# Designing a minibinder against a Vibrio BLUF domain protein

A binding site that mixes nonpolar side chains with charged and polar ones poses a problem of chemical matching. Covering nonpolar surface is generally favorable, but polar groups that lose their water need new partners. Here a 65-residue minibinder with two helices faces this problem on a BLUF domain-containing protein from Vibrio. Every structure below, and every gain, loss or neutral effect, is computed rather than measured.

Target sequence: MFLVRLIYASTVCDNLTQNDIEELLSISKKNNASVGVTGLLLFSQDYFLQCLEGSRSQVNAIYQHILNDRRHKKVILLEYTEVAEREFGEWSMGYVPNIELTSPVNLRYSSSKHFDPYNMSGESAHKLLVHLRKVVNIA

Starting binder: SSLTKEEWIELLKEVIERKKRDIEEAKEAYKNASGKDKDYYKKHIKRMERFLKFIERILEKAENQ

Folding the sequences together gives this model.
Amino acid sequence: MFLVRLIYASTVCDNLTQNDIEELLSISKKNNASVGVTGLLLFSQDYFLQCLEGSRSQVNAIYQHILNDRRHKKVILLEYTEVAEREFGEWSMGYVPNIELTSPVNLRYSSSKHFDPYNMSGESAHKLLVHLRKVVNIA
Amino acid sequence: SSLTKEEWIELLKEVIERKKRDIEEAKEAYKNASGKDKDYYKKHIKRMERFLKFIERILEKAENQ
């Protein structure tokens, strides 16, 4: 059974409150933990950028739930690949604070000073998340 | 390398203060806007205020751990 890495971006629905977002993240963490899926999530104002690692079947199942979840809009797949080892195995879902999304960091991984995951390649999104791994806070 | 808890808290406070400034600036732009630009700034402010509440929640949790 192979490990896979999946990276996707989505847009936060405007009708969600701060409490709704906290609940969404709490449920996602629980669901990932129950099936041995690890990863990292970046939440910036309008956007989610998330990496999922685990078995092919479990990562695919979680991604299907995300695609069917009306709280996520404009879901795009940035990367899906087989990997030799986990890079975010310490967390069922780690939060990355957006304080590290400064203009120099954004320009390092994209052509824009502003974080816009829809204009990032899968490789660039992957390297950004690896860079931000250093500041992960487990909520 | 990883941040200490204290470094993490100070960075969260800096993010909160910067976002408050961004919201104030957007509110001023809203006052001067008309038509579709006014709708744009109204939505932008709401999204920023939601994000500020989320970060403030993270700070509260960090200070209580």
């Amino acid at each position: 059974m192979f490990l896979v890495r999946l990276i996707y971006a989505s847009t936060v629905c405007d009708n969600l409150t701060q409490n709704d977002i906290e609940e969404l993240l709490s449920i996602s963490k629980k669901n990932n933990a129950s099936v041995g899926v690890t990863g990292l999530l970046l939440f910036s104002q309008d956007y989610f950028l998330q990496c999922l690692e685990g078995s092919r079947s479990q990562v695919n199942a979680i991604y299907q739930h995300i695609l069917n979840d009306r709280r996520h809009k404009k879901v795009i797949l940035l990367e899906y690949t087989e990997v030799a080892e986990r890079e975010f195995g310490e967390w069922s879902m780690g939060y990355v604070p957006n304080i590290e999304l400064t203009s120099p960091v954004n320009l390092r991984y994209s052509s824009s000073k502003h974080f816009d995951p829809y204009n990032m390649s899968g490789e660039s999104a992957h390297k950004l998340l690896v860079h931000l791994r250093k500041v992960v806070n487990i909520a | 390398s990883s941040l200490t808890k204290e470094e993490w808290i100070e960075l969260l406070k800096e993010v909160i203060e910067r976002k408050k400034r961004d919201i104030e600036e957007a509110k001023e732009a809203y006052k001067n806007a008309s038509g579709k630009d006014k709708d744009y700034y109204k939505k932008h402010i709401k999204r920023m205020e939601r994000f500020l509440k989320f970060i403030e929640r993270i700070l509260e949790k960090a200070e209580n751990q």

Each step makes substitutions in the working design, the best binder so far, and is compared with it. The starting binder has no reliably predicted position on the target.

## Along helix 2

Step 1 combines S1F, F51L, K53Q and R57L, and predicted binding is reduced. Besides making the N terminus aromatic, it removes a ring and two positive charges from helix 2. Neither version docks convincingly, so contacts cannot explain the drop.

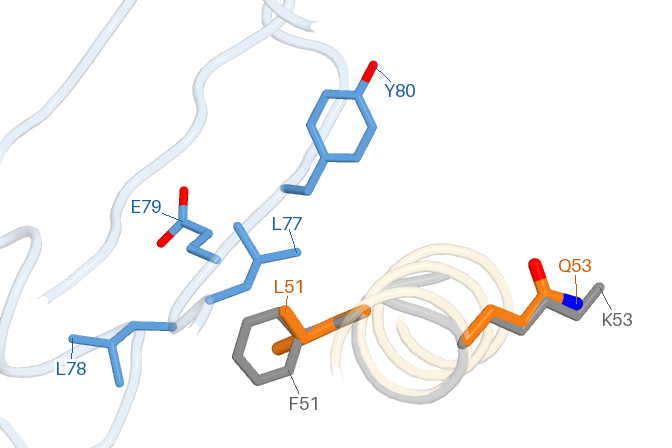
F51L and K53Q near target L77, L78, E79 and Y80, with the old binder laid onto the new pose; old side chains are gray, new ones orange and target residues blue. In every panel, a dashed line is a polar contact in that particular model; a bond that most other predictions lack is treated as absent in the text.

Step 2, with L11W, R47K, F51L and R57Y, underperforms in silico. Large rings enter both helices while position 51 loses one, and the binder's placement remains uncertain.

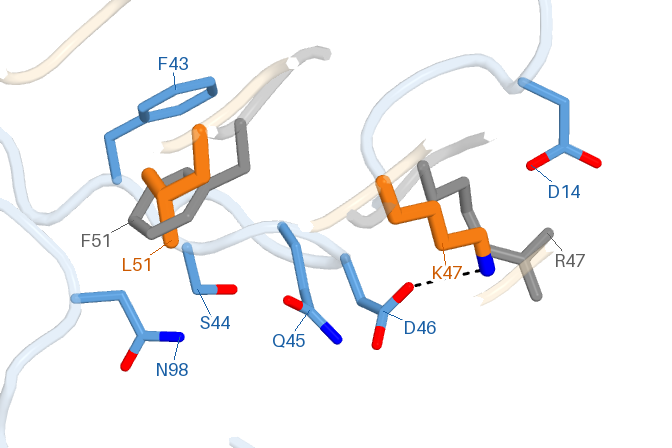
F51L and R47K with target D14, F43, Q45 and D46.

Step 3 pairs L3V in the N-terminal loop with F54Y in helix 2, and predicted binding falls. One shortens a nonpolar side chain and the other adds a hydroxyl, but there is no dependable interface to interpret.

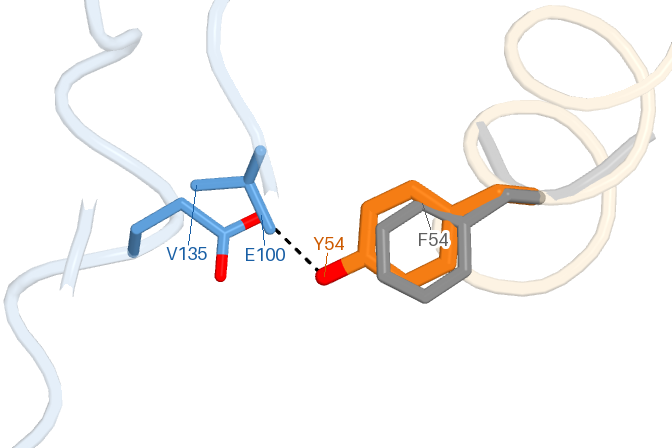
F54Y near target E100 and V135, with the old binder laid onto the new pose.

In step 4, F54S and R57I reduce predicted binding. Position 54 becomes small and polar and its neighbor one turn away becomes nonpolar, again without a settled binding mode.

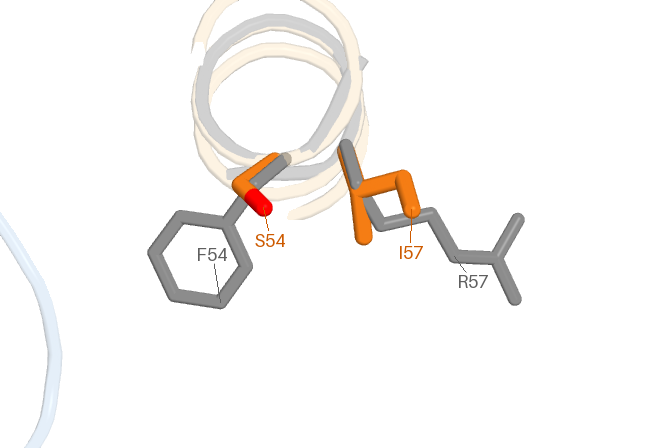
F54S and R57I, with the old binder laid onto the new pose and no target residue close enough to draw.

Step 5 makes R47Y and R57A and underperforms in silico. Removing two arginines from helix 2 yields no trustworthy contacts.

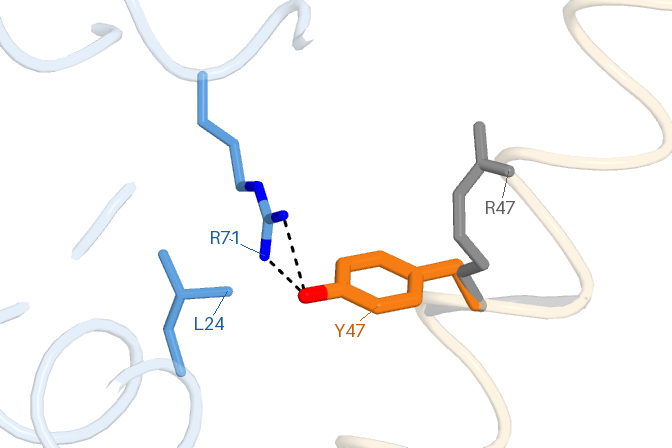
R47Y near target L24 and R71, with the old binder laid onto the new pose.

## Across both helices

With W8N, L11D, V15M and R50W in step 6, predicted binding is reduced. Two nonpolar positions on helix 1 turn polar, which could disturb the binder's own packing, though no credible complex supports an explanation.

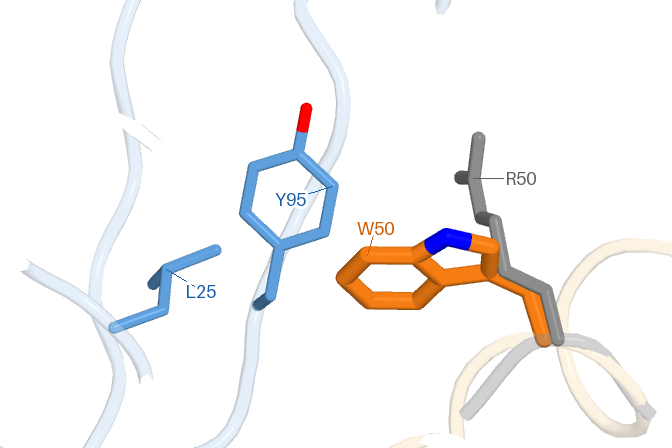
R50W near target L25 and Y95, with the old binder laid onto the new pose.

Step 7 introduces E17A, K31R, K46R and K53L, leaving predicted binding essentially unchanged. Two substitutions conserve charge and two remove it. Placement stays unresolved, and the set is not kept.

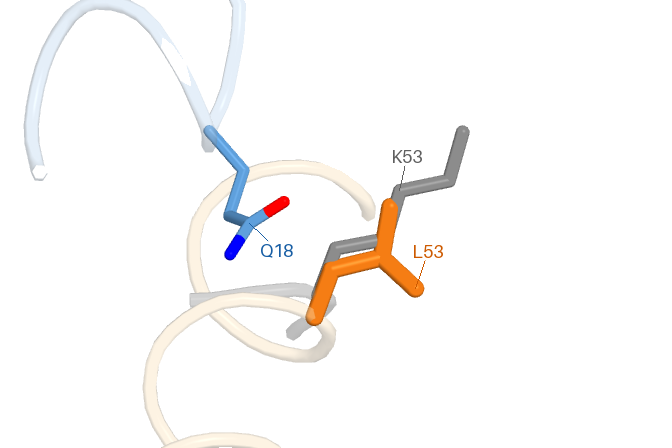
K53L with target Q18.

Step 8, made of S2E, L11K, H44G and M48W, underperforms in silico. Glycine tends to weaken helices and lysine removes nonpolar surface, but the cause is unclear without a defined interface. The starting binder remains the working design.

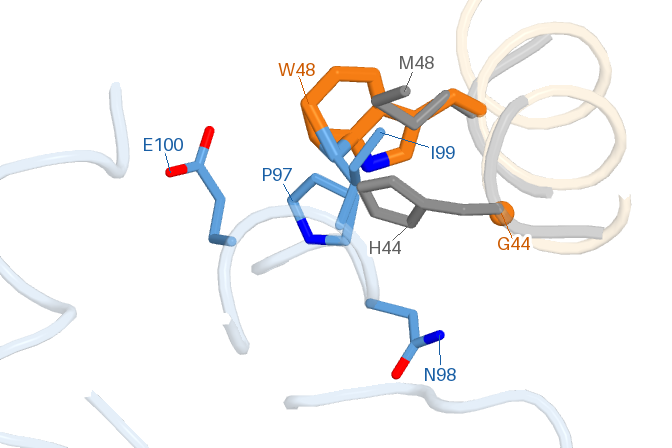
M48W and H44G near target P97, N98, I99 and E100, with the old binder laid onto the new pose.

Step 9 applies K46R, R50V, F54M and I55V, and predicted binding is greatly improved. Helix 2 now has definite contacts. R46 hydrogen-bonds to the backbone of target D14 and N15, and V50 rests against target T17 and Q18. M54 meets target I21, E22 and F43, while V55 touches target P97.

Smaller or more flexible side chains at 50, 54 and 55 plausibly let the helix settle against this partly nonpolar surface. No one substitution can take the credit, and K46R brought no gain in the step 7 combination. All four enter the working design.

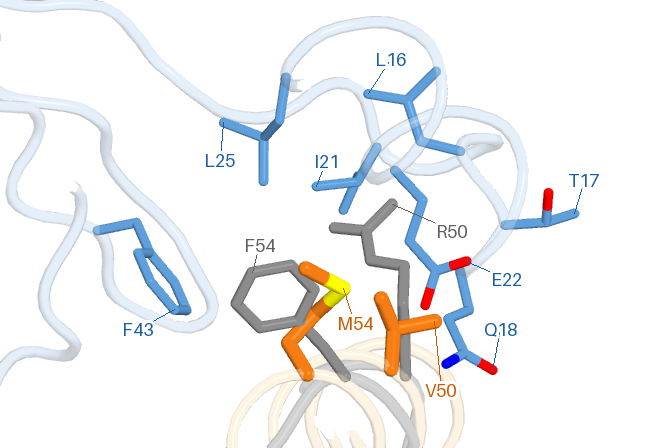
F54M and R50V with target T17, Q18, I21, E22 and F43.

In step 10, E14Q, R18M, K19E and M48F sharply reduce predicted binding, and the docked arrangement becomes unreliable. Beforehand, binder K19 hydrogen-bonds to target Q45, M48 grazes that same residue, E14 brushes target L101, and R18 has no lasting partner. Reversing the charge at 19 or crowding at 48 could contribute, but the effects cannot be separated.

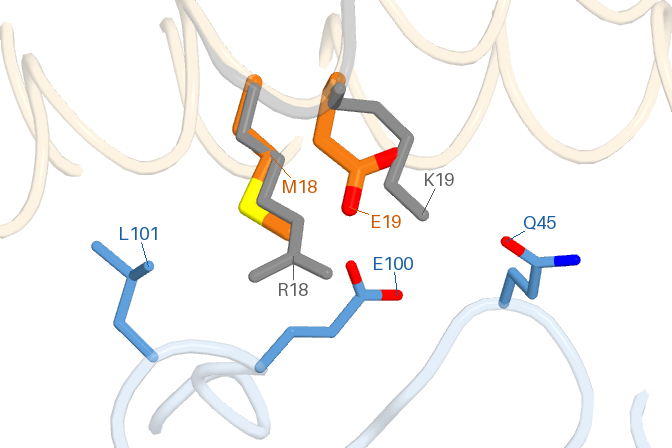
R18M and K19E near target Q45, E100 and L101, with the variant laid onto the earlier design's pose.

## Around target F43 and Q45

Step 11 carries R46Q, F51K, R57F and K61L and underperforms in silico by a wide margin, with no dependable placement left. In the working design, F51 lies against target F43, S44, Q45 and P97. R46 bonds to the target backbone, R57 forms a salt bridge with target E22, and K61 skims target Y95. A charge in place of the well-packed F51 ring is a likely liability, though it is not tested alone.

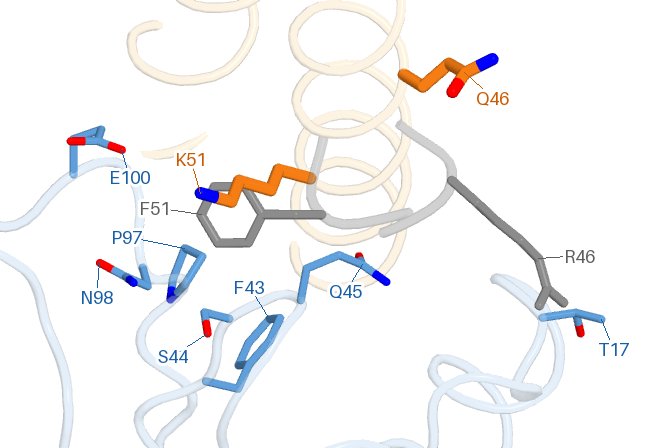
F51K and R46Q with target T17, F43, S44, Q45 and P97.

Step 12 combines H44Y and F51Q, and predicted binding drops steeply. The model no longer places the binder with confidence. The side chains replaced are H44, which hydrogen-bonds to target Q45, and F51, whose ring covers target F43 and P97.

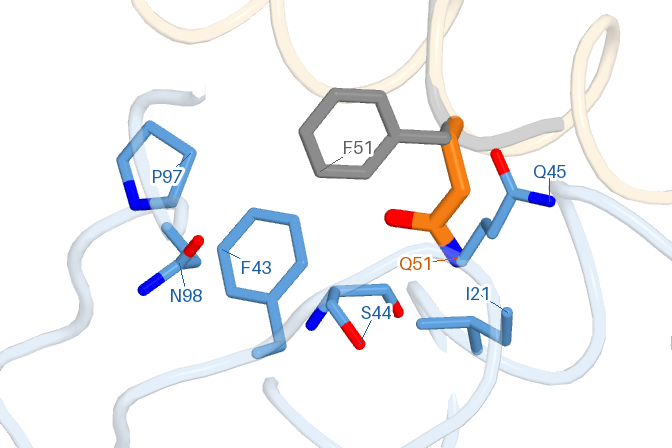
F51Q near target F43, S44, Q45 and P97, with the variant laid onto the earlier design's pose.

Step 13 tests H44Y alone, and predicted binding is about the same. Tyrosine only brushes target Q45 where histidine made a hydrogen bond, and a backbone bond between binder S2 and target K134 also goes. These bonds appear dispensable, which points to F51Q as the main cause of the loss in step 12. Glutamine presumably cannot replace the ring's nonpolar packing. H44 stays.

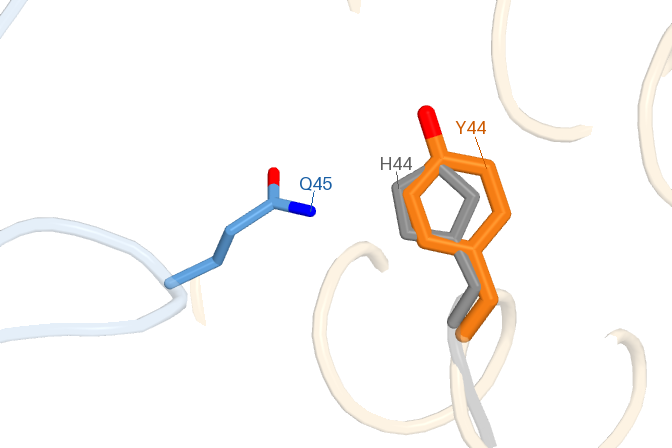
H44Y with target Q45.

## The C-terminal end of helix 2

Step 14 makes K61E, which outperforms the working design in silico. Lysine makes only glancing contact with target Y95, whereas glutamate forms a salt bridge with target K29. Offering that lysine an opposite charge probably explains the gain.

The interface also shifts elsewhere. Binder R47, V50 and K53 gain packing against target D14, L16 and I21, respectively, while binder W8 loses contact with target I99 and N137, and S2 loses its bond to target K134. E61 is carried forward.

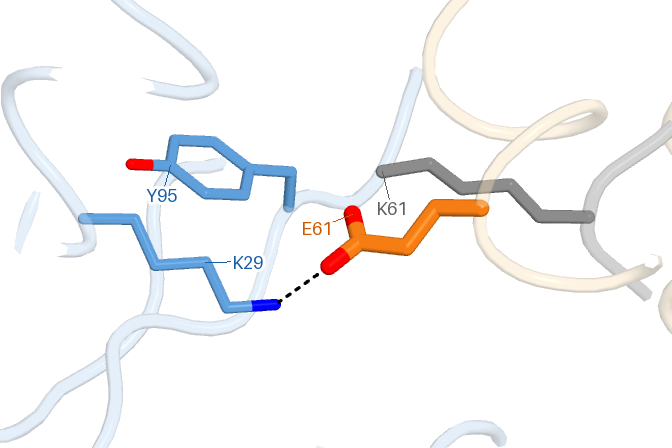
K61E with target K29 and Y95.

With K43H and R57K in step 15, predicted binding is reduced. Binder R57 pairs with target E22, packs against L25 and hydrogen-bonds to S26, but lysine holds none of these contacts. H43 also gives up a faint touch on target D14. The larger contact loss is at 57, suggesting that positive charge alone is insufficient there.

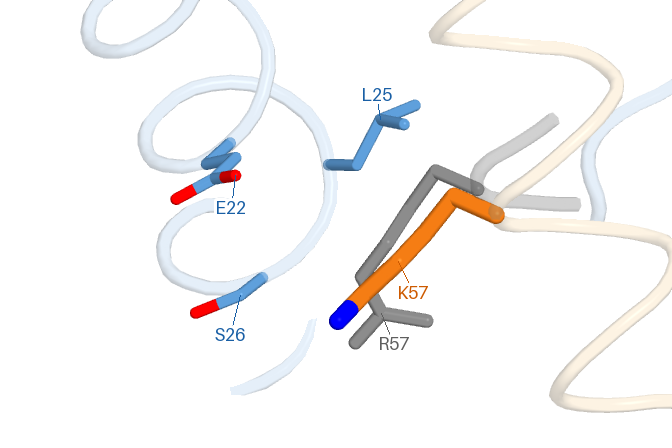
R57K with target E22, L25 and S26.

Step 16 introduces R47K and R57F, and predicted binding is improved. K47 preserves the salt bridge to target D46 but stops packing on target D14, which binder V50 now touches. F57 gives up arginine's polar bonds and lies across target E22, L25 and S26.

A flat ring may cover this stretch of target helix well enough to outweigh the lost salt bridge, although the two substitutions are not separated. R57F also appears in step 11, where its companions may have masked any benefit. Both join the working design.

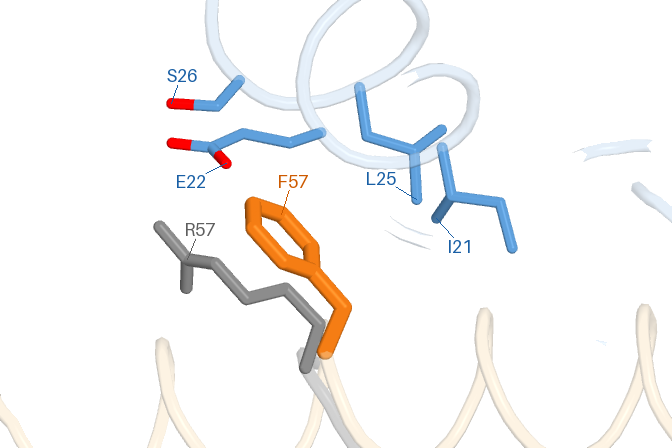
R57F with target I21, E22, L25 and S26.

## The N terminus and the middle of helix 2

In step 17, S2R and V15I leave predicted binding effectively level. R2 trades serine's packing on target V135 for a salt bridge to target E90 and a hydrogen bond to the target V136 backbone. On helix 1, I15 reaches target P97 and L101 as well as I99, which valine already touches. The added contacts bring no clear benefit, and neither substitution is kept.

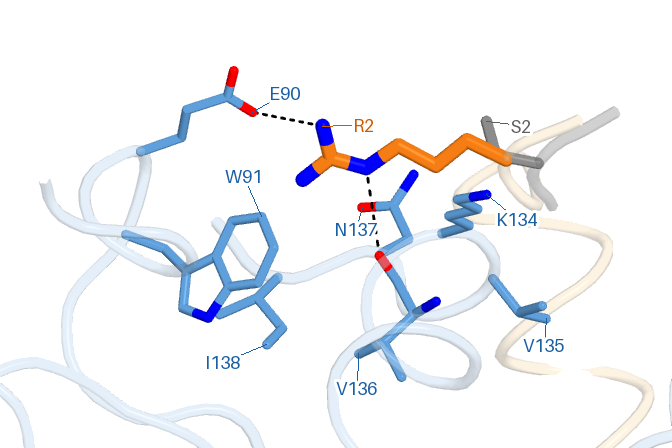
S2R with target E90, V135 and V136.

Step 18 restores the starting residue with V55I and underperforms in silico. Both side chains pack against target F43 and P97, but with isoleucine, binder L12 loses its contact with target P97. The extra carbon may crowd the site and hold helix 1 away. This isolated comparison supports keeping valine.

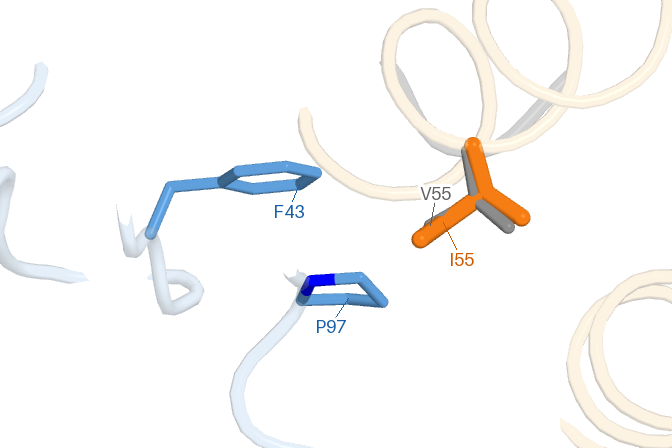
V55I with target F43 and P97.

Step 19 combines K47R, V50R, M54W and F57R, and predicted binding is greatly reduced. The arginines gain polar contacts: R47 adds a salt bridge to target D14, R50 bonds to the backbone of target C13, D14 and Q45, and R57 pairs with target E22. However, W54 loses methionine's contact with target L25, and binder K53 leaves target I21. Extra bulk and the cost of dehydrating charges may outweigh the new bonds, though no single substitution is isolated.

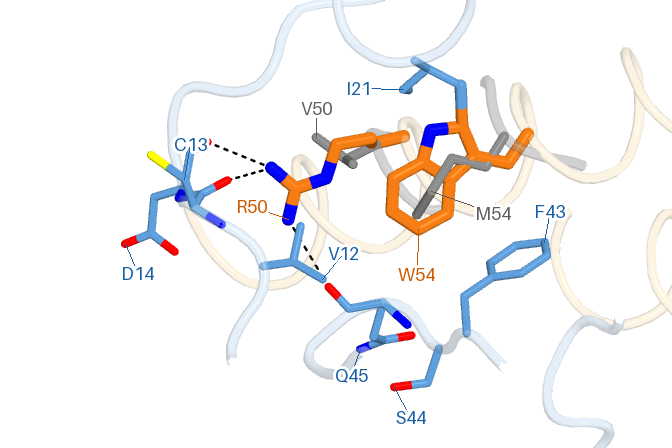
M54W and V50R with target C13, D14, I21, F43 and Q45.

## What the target asks of a binder

The best design is the one from step 16. It carries K46R, R47K, R50V, F54M, I55V, R57F and K61E, has a confidently modelled interface, and far outperforms the starting binder in silico.

Final binder: SSLTKEEWIELLKEVIERKKRDIEEAKEAYKNASGKDKDYYKKHIRKMEVFLKMVEFILEEAENQ

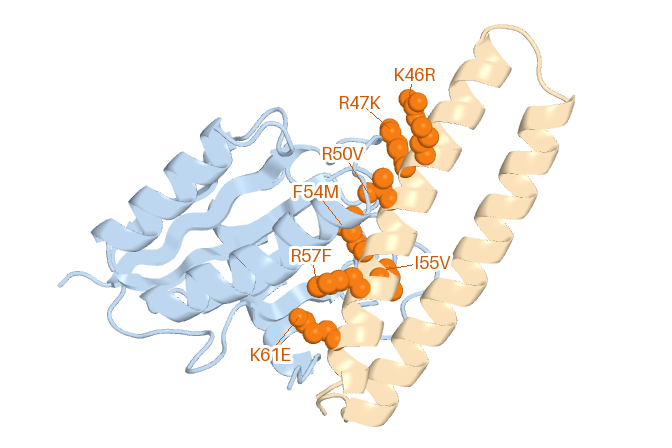
The final complex, with the target pale blue, the binder pale orange and side chains that differ from the start as orange spheres.

The predictions favor a nonpolar face on helix 2, centered on target F43 and P97. Binder position 51 suits an aromatic ring and 55 a compact valine, with I58 packing nearby on target F43 and Y95. Flexible M54 reaches target I21, L25, F43 and F48, small V50 sits by target L16, and F57 covers target L25. Support for these last three comes from combined substitutions. From helix 1, W8, L11, L12 and V15 extend the packing over the target's V96 to I99 stretch.

Around this core, the models favor complementary charges: glutamate at binder position 61 for target K29, and basic residues at 46 and 47 for target D14 and D46. They argue against a polar residue at 51, isoleucine at 55 and probably lysine at 57. They also disfavor exchanging well-fitted nonpolar side chains for bulky or charged ones, even when that adds hydrogen bonds and salt bridges.